The target is a glutathione-dependent formaldehyde-activating protein (GFA) from Alphaproteobacteria.

Target sequence: MPANPFNTPPPYEGGCACGAVRYRIEAETIGSRVCHCRICQKAMASPFLAVASFPKKAVTVTGETARWRSSERLWRHFCPKCGSSVTLEPLDGDRLGFPLATLDDPQSINPEMHIWVSAKVPWLMLSDGLPQYPEGSPEPYRTA

Starting nanobody, numbered sequentially along the chain: EVQLVESGGGLVQAGGSLRLSCVASGITVSNYILAWYRQPPGNERDWVATIYLDRIKYADSVKGRFTVSRDNAKNTLYLQMNSLEPEDTATYYCWDRNNRIWGQGTLVTVSS

Backbone model:
């Protein structure tokens, strides 16, 4: 998988707001997107979730997380001390998602698309020119 | 279905110029993350340039000599190659990062 040259090269580091959960990632992102779905909005208490995916084998997480099953297909991990959402873990894959806002440098990875724009809040205007999908992303993002 | 078809390769003398084309279908070249790669004979594919919205980045080895552009009406990405050197000899590929699709490639041979 070729790297996105507009991203900084790995490694990436980040964690929760209080510092109790930290992660380090030794690989290029599989891809990055902005999700506007209602579950992401509620889980993040925000208009959207900007997230990047990585191979599980490239990730080291320290500190304890709590988790909840937000759908049949997804665990969401958060810091039980401060509440920060830290990791999205699909059941059907070998990848993990990380909210860009939890990176030590949130500008290190650029989103590549918007998904679930059918649920986007109407007072948020998108002007970045990225592809917009009414629902889920196209292959291969769906299957990974 | 997304497809990328490269053309414009050929034999050229050192110091010469070529323009490669990548005609896209199933996507719009204006807002997808598109790139040029090249594979020298017997070597791995090397990054040449990427275009992302209004931003373009080039590999150091081609900066100043190669220019990426697009024509939205023709849904085509271009690579203008000037001041060609024998080291530029390679098969050149168009890449769509959003869909993970490669074109079939077009061969460029630069003779000294």
């Amino acid at each position: 998988m070729p790297a996105n040259p507009f991203n900084t090269p790995p490694p990436y580091e980040g964690g929760c707001a209080c510092g109790a959960v930290r992660y380090r990632i030794e690989a290029e992102t599989i891809g990055s997107r902005v999700c506007h779905c209602r579950i992401c909005q509620k889980a993040m208490a925000s208009p959207f979730l900007a997230v990047a995916s990585f191979p599980k084998k490239a990730v080291t997480v320290t500190g304890e997380t709590a988790r909840w099953r937000s759908s049949e297909r997804l665990w969401r991990h958060f810091c039980p001390k401060c509440g920060s959402s830290v990791t999205l873990e699909p059941l059907d894959g070998d990848r993990l998602g990380f909210p860009l806002a939890t990176l030590d440098d949130p500008q290190s990875i650029n989103p590549e698309m918007h998904i679930w724009v059918s649920a986007k809040v109407p007072w948020l205007m998108l002007s970045d020119g990225l592809p917009q999908y009414p629902e889920g992303s196209p292959e291969p993002y769906r299957t990974a | 279905e997304v497809q990328l078809v490269e053309s414009g390769g050929g034999l050229v003398q050192a110091g010469g110029s070529l323009r490669l084309s990548c005609v896209a279908s199933g996507i719009t070249v204006s807002n997808y993350i598109l790139a040029w790669y090249r594979q020298p004979p017997g070597n791995e594919r090397d990054w040449v340039a990427t275009i992302y919205l209004d931003r373009i980045k080039y590999a150091d080895s081609v900066k100043g000599r190669f220019t990426v552009s697009r024509d939205n009406a023709k849904n085509t990405l271009y690579l203008q190659m000037n001041s060609l050197e024998p080291e530029d000899t390679a098969t050149y590929y168009c890449w769509d990062r959003n869909n993970r699709i490669w074109g079939q490639g077009t061969l460029v041979t630069v003779s000294s």

All structures and binding changes here come from a computer model's assessment of each variant's interface, not from measurement.

## Variant 1: position 98

What happens on changing the binder's asparagine 98 to tyrosine, in CDR3?

Predicted binding is weaker than for the starting design, which remains the baseline. Asn98 donates a hydrogen bond to the backbone of target Glu112. Tyrosine gives this up to lie against target Met113, Tyr133, Pro138 and Tyr141, while binder Arg97 loses contact with target Asn4 and binder Arg100 no longer rests against Tyr141. In this setting, the ring seems to disturb more than it adds.

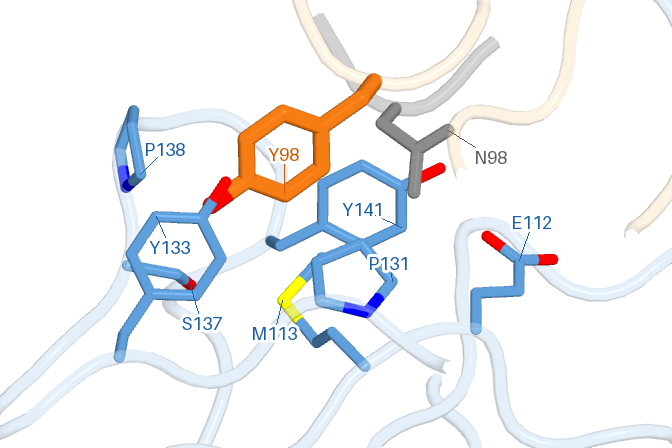
Asparagine 98 to tyrosine near target Glu112, Met113, Tyr133 and Tyr141, with the old side chain gray, the new one orange and target residues blue. Dashes in these pictures mark polar contacts in a single prediction; a bond that most other predictions lack is treated as absent in the text.

## Variant 2: positions 32 and 52

How does the binder fare with tyrosine 32 to arginine in CDR1 and tyrosine 52 to lysine in CDR2?

It ranks lower, so neither is kept. Arg32 preserves the contact with target Pro131 and the hydrogen bond to Tyr133. Lys52 keeps only target Phe6, losing Asn110, Leu130 and a hydrogen bond to the Pro111 backbone. The binder's CDR3 arginines also exchange some contacts. Losing the ring at 52 is a plausible cause, though the substitutions are not tested separately.

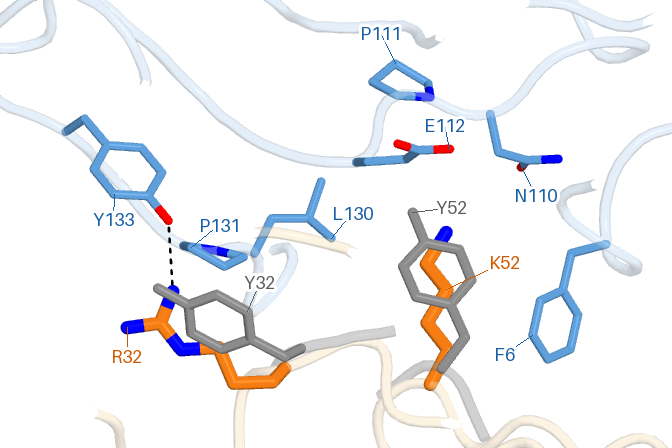
Tyrosine 32 to arginine and tyrosine 52 to lysine, with target Phe6, Asn110, Leu130, Pro131 and Tyr133.

## Variant 3: position 52

What is the effect of tyrosine 52 to tryptophan?

Predicted binding is improved, and this variant becomes the baseline. Tryptophan keeps the contacts with target Phe6, Asn110 and Leu130 but drops the hydrogen bond to the Pro111 backbone. That bond is evidently dispensable, and the broader ring may cover this largely nonpolar patch better.

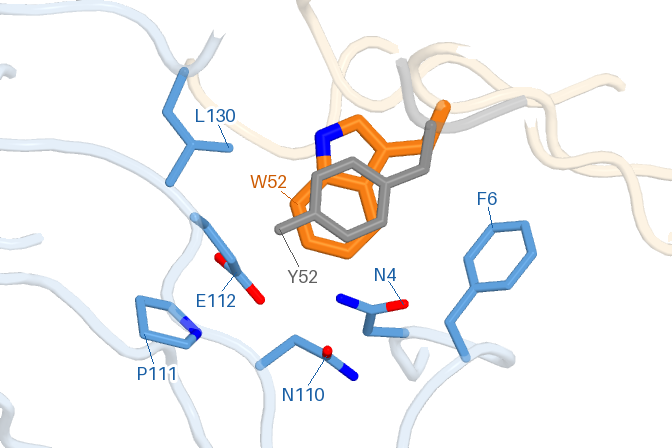
Tyrosine 52 to tryptophan among target Phe6, Asn110, Pro111 and Leu130.

## Variant 4: positions 97 and 100

In CDR3, what follows from arginine 97 to isoleucine together with arginine 100 to lysine?

The pair underperforms badly in silico and is discarded. Arg97 forms a salt bridge with target Glu112 and hydrogen bonds to the backbone of Pro2, Thr29 and Ile30. Isoleucine can do neither and only grazes the target. Lys100 retains the backbone bond to target Ile30 and contact with Met1 and Tyr141, but loses Pro140 and the hydrogen bond to Tyr141. Both changes could contribute.

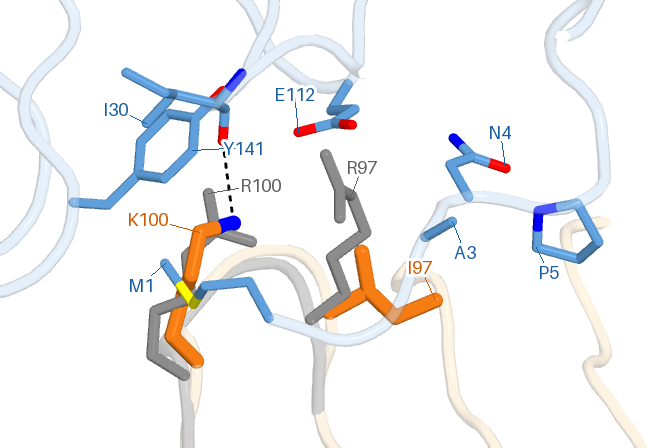
Arginine 97 to isoleucine and arginine 100 to lysine, near target Met1, Ile30, Glu112 and Tyr141.

## Variant 5: positions 52 and 55

Where does tryptophan 52 to valine, combined with arginine 55 to tryptophan, leave the design?

It ranks far lower, and the baseline stands. Both CDR2 residues originally lie against target Phe6, with Trp52 also reaching Asn110 and Leu130. The variant cannot be placed reliably on the target, so its contacts are unknown. Valine may be too small for the patch, or Trp55 may crowd it.

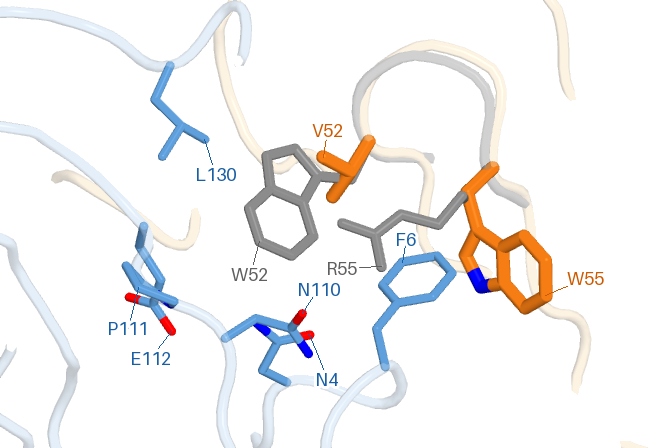
Tryptophan 52 to valine and arginine 55 to tryptophan, laid onto the earlier design's pose beside target Phe6, Asn110 and Leu130.

## Variant 6: position 57

What does lysine 57 to tyrosine do in CDR2?

Predicted binding is reduced, so lysine stays. Lys57 runs along target Pro5 and Phe6 and donates a hydrogen bond to the Pro5 backbone. Tyrosine touches both residues but lacks the bond. A slender, flexible, charged side chain may suit this spot better than a rigid ring.

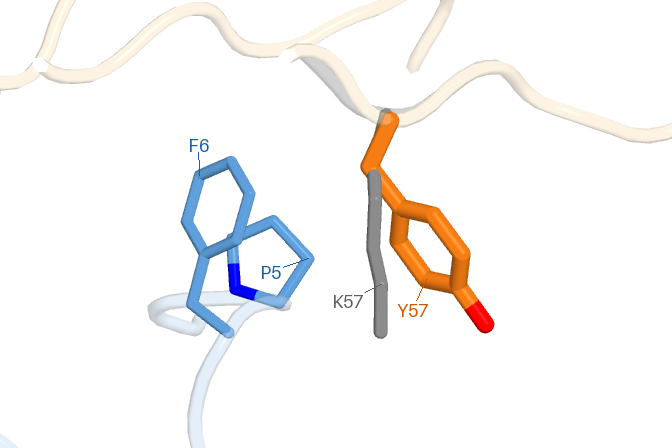
Lysine 57 to tyrosine beside target Pro5 and Phe6.

## Variant 7: positions 31 and 98

How do asparagine 31 to tyrosine in CDR1 and asparagine 98 to phenylalanine in CDR3 perform together?

Predicted binding is much weaker, and both are dropped. Asn31 hydrogen bonds to the backbone of target Gly129 and contacts Pro131, whereas Tyr31 merely brushes Gly129. Phe98 behaves like the earlier tyrosine, trading the Glu112 backbone bond for target Met113, Tyr133, Pro138 and Tyr141, as binder Arg100 again stops resting against Tyr141. The lost backbone bonds may both matter, but their shares cannot be separated.

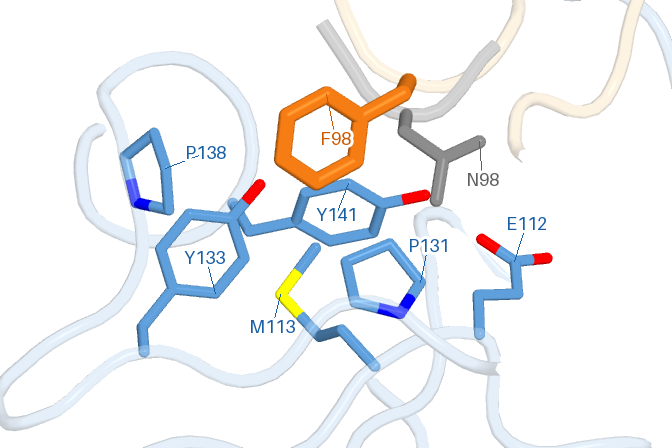
Asparagine 98 to phenylalanine, with target Glu112, Met113, Tyr133, Pro138 and Tyr141.

## Variant 8: position 32

What comes of tyrosine 32 to histidine?

This variant outperforms the baseline in silico and replaces it. Tyr32 lies against target Pro131 and hydrogen bonds to Tyr133, while the smaller histidine touches both only lightly. Binder Asn98 also loses its bond to the target's Glu112 backbone. The contacts do not explain the gain.

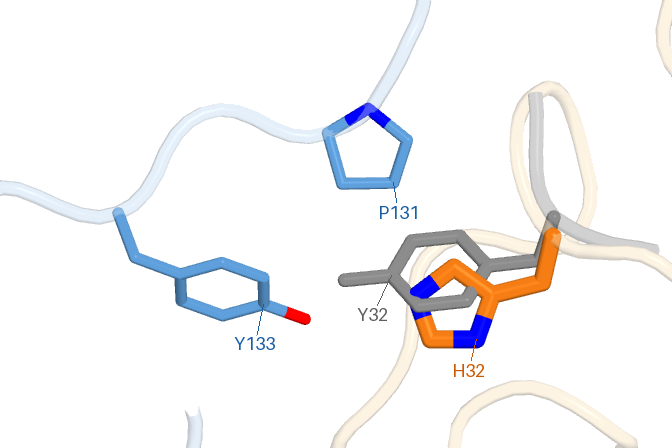
Tyrosine 32 to histidine near target Pro131 and Tyr133.

## Variant 9: position 98

With His32 in place, how does asparagine 98 to tyrosine fare?

Predicted binding is essentially unchanged, and Asn98 is retained. The asparagine now makes only glancing contacts. Tyr98 hydrogen bonds to the backbone of target Glu112 and rests against Glu112, Pro131 and Tyr141, and binder Trp52 also reaches Glu112. The substitution may cost less than before because Asn98 has no bond left to lose, but the added contacts bring no clear benefit.

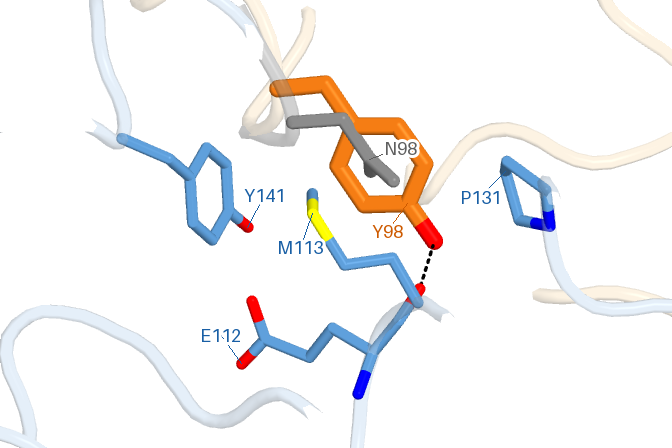
Asparagine 98 to tyrosine, with target Glu112, Met113, Pro131 and Tyr141.

## Variant 10: positions 56 and 99

What is the result of isoleucine 56 to threonine in CDR2 with asparagine 99 to methionine in CDR3?

The variant ranks higher, and both substitutions enter the baseline. Position 56 only skims target Phe6 before and after. Met99 settles against target Pro138, which asparagine hardly reached, and binder Arg100 gains contact with Ala144. Methionine's longer nonpolar chain suits a proline ring and may account for the gain, although Thr56 could also contribute.

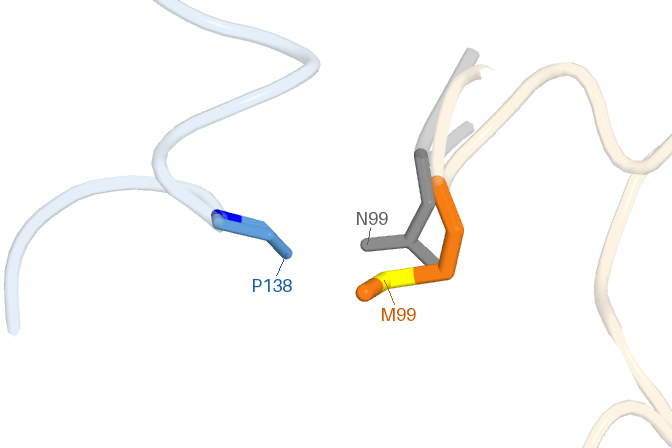
Asparagine 99 to methionine beside target Pro138.

## Variant 11: position 97

How does the interface respond to arginine 97 to proline?

Predicted binding is sharply reduced, so arginine stays. Proline touches target Ala3 but loses the Glu112 salt bridge and all of arginine's backbone hydrogen bonds. Contacts shift elsewhere too: binder Tyr37 leaves target Pro2, binder Trp47 moves from Pro5 to Met1, and binder Asn31 loses its bond to Gly129. This suggests that Arg97 helps position the target's N-terminal segment.

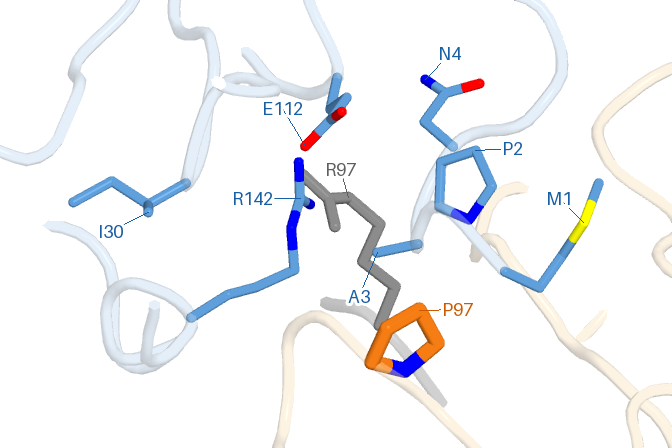
Arginine 97 to proline, with target Pro2, Ala3, Ile30 and Glu112.

## Variant 12: position 97

What about arginine 97 to leucine?

Leucine ranks far below the baseline and is not kept. It maintains contact with target Asn4 but has no polar group for Glu112 or the nearby backbone. Binder Asn31, Met99 and Arg100 also lose their links to target Gly129, Pro138 and Ala144, respectively. Nonpolar contact appears a poor replacement for arginine's polar network.

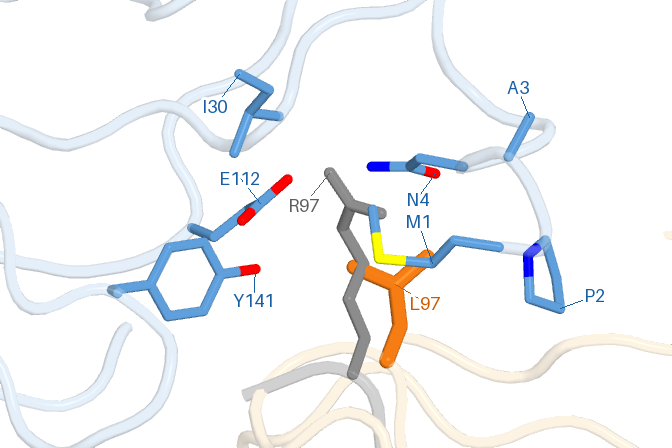
Arginine 97 to leucine near target Pro2, Asn4, Ile30 and Glu112.

## Variant 13: position 57

How does lysine 57 to tryptophan compare with the baseline?

It underperforms by a wide margin in silico, and Lys57 remains. Tryptophan preserves the contacts with target Pro5 and Phe6 and even the hydrogen bond to the Pro5 backbone, so contacts alone do not explain the drop. With tyrosine also ranking lower, lysine's charge or slim shape may matter more than the bond itself.

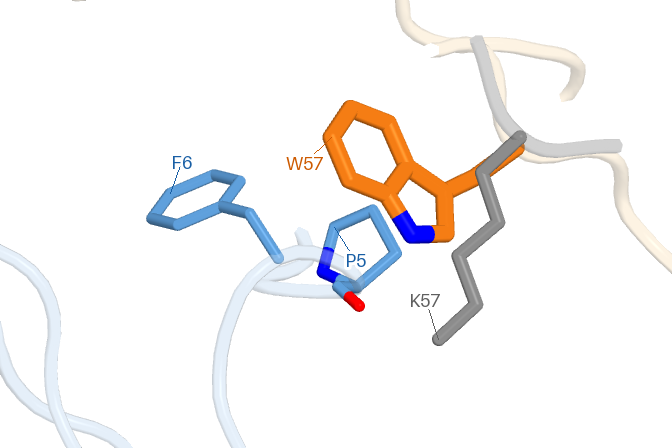
Lysine 57 to tryptophan against target Pro5 and Phe6.

## Variant 14: position 97

What does arginine 97 to phenylalanine bring?

Predicted binding is far weaker, leaving the baseline as it is. The ring lies along target Pro2, Ala3, Asn4 and Pro5, but the salt bridge and backbone hydrogen bonds are gone. Even broad contact with this stretch apparently cannot compensate.

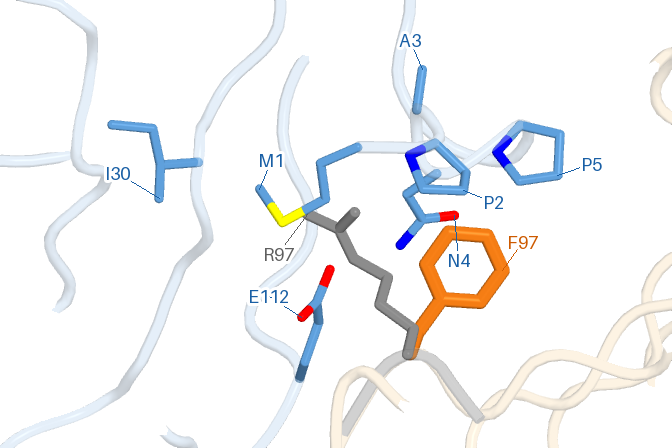
Arginine 97 to phenylalanine, with target Pro2 through Pro5, Ile30 and Glu112.

## Variant 15: position 97

Where does arginine 97 to serine rank?

It ranks much lower and is set aside. Serine makes none of arginine's bonds and only grazes target Arg142. Binder Asn98 and Met99 pick up target Glu139, while Met99 loses Pro138 and binder Trp95 and Arg100 lose Met1. Polarity alone seems insufficient without arginine's reach and charge.

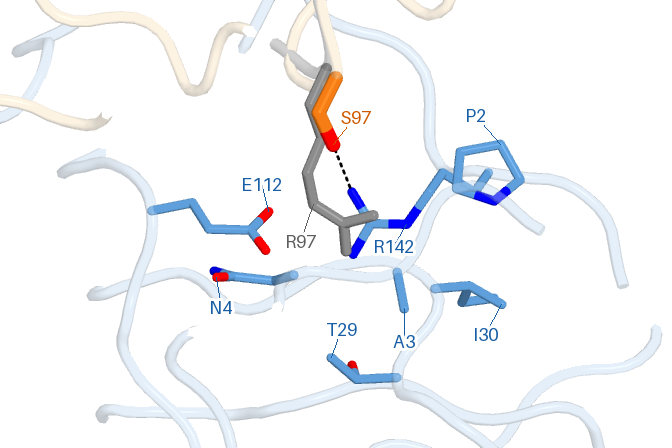
Arginine 97 to serine, with target Pro2, Thr29, Ile30, Glu112 and Arg142.

## Variant 16: positions 55 and 100

What happens with arginine 55 to asparagine in CDR2 and arginine 100 to aspartate in CDR3?

Predicted binding is greatly reduced, and neither is adopted. Asn55 still contacts target Phe6. Asp100 keeps target Met1 and Pro140 but loses Tyr141, Ala144 and the hydrogen bond to the Ile30 backbone. A short, negative side chain is ill suited to bonding with a backbone carbonyl, making position 100 the likelier cause, though the pairing leaves that unproven.

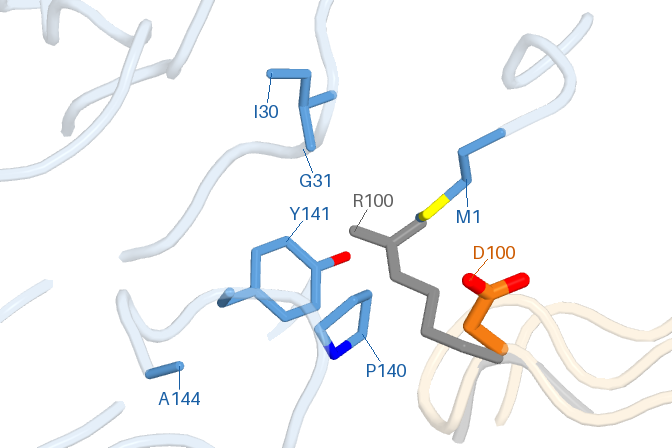
Arginine 100 to aspartate among target Met1, Ile30, Pro140, Tyr141 and Ala144.

## What this target wants

The best design is variant 10, which ranks far higher than the start. It carries tyrosine 32 to histidine, tyrosine 52 to tryptophan, isoleucine 56 to threonine and asparagine 99 to methionine.

Final sequence: EVQLVESGGGLVQAGGSLRLSCVASGITVSNHILAWYRQPPGNERDWVATIWLDRTKYADSVKGRFTVSRDNAKNTLYLQMNSLEPEDTATYYCWDRNMRIWGQGTLVTVSS

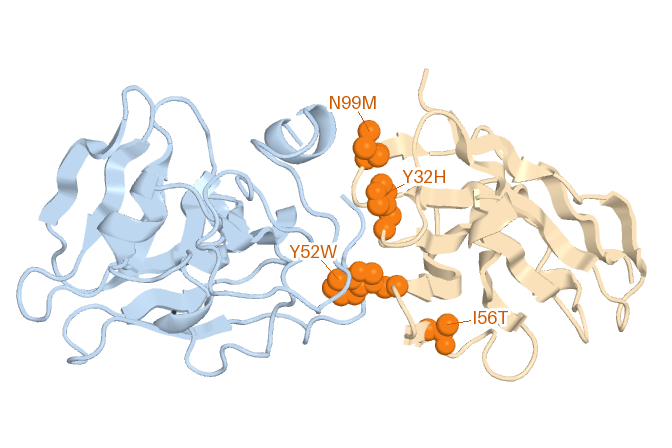
The final complex, with the target pale blue, the binder pale orange and side chains that differ from the start as orange spheres.

Above all, the predictions favor arginine at binder position 97, where it pairs with target Glu112 and bonds to the backbone of Pro2, Thr29 and Ile30. They also support Arg100, reaching the target's Ile30 backbone and C-terminal residues, and Asn31, bonding to the Gly129 backbone, though these are only changed alongside other positions.

Around target Phe6, the predictions favor a large aromatic at binder position 52, with tryptophan ahead of tyrosine, and lysine at 57. They prefer histidine to tyrosine at 32, and Met99 against target Pro138 in combination with Thr56. Binder Tyr37, Trp47, Thr50, Trp95 and Trp102 hold the target's N-terminal segment in the modelled complex, and binder Ile33 meets Glu112, but none is varied.

The predictions argue against replacing Arg97 with small or nonpolar residues and against aromatic rings at 57, and they show no gain from a ring at 98. More tentatively, they disfavor lysine or valine at 52, tyrosine at 31 and aspartate at 100.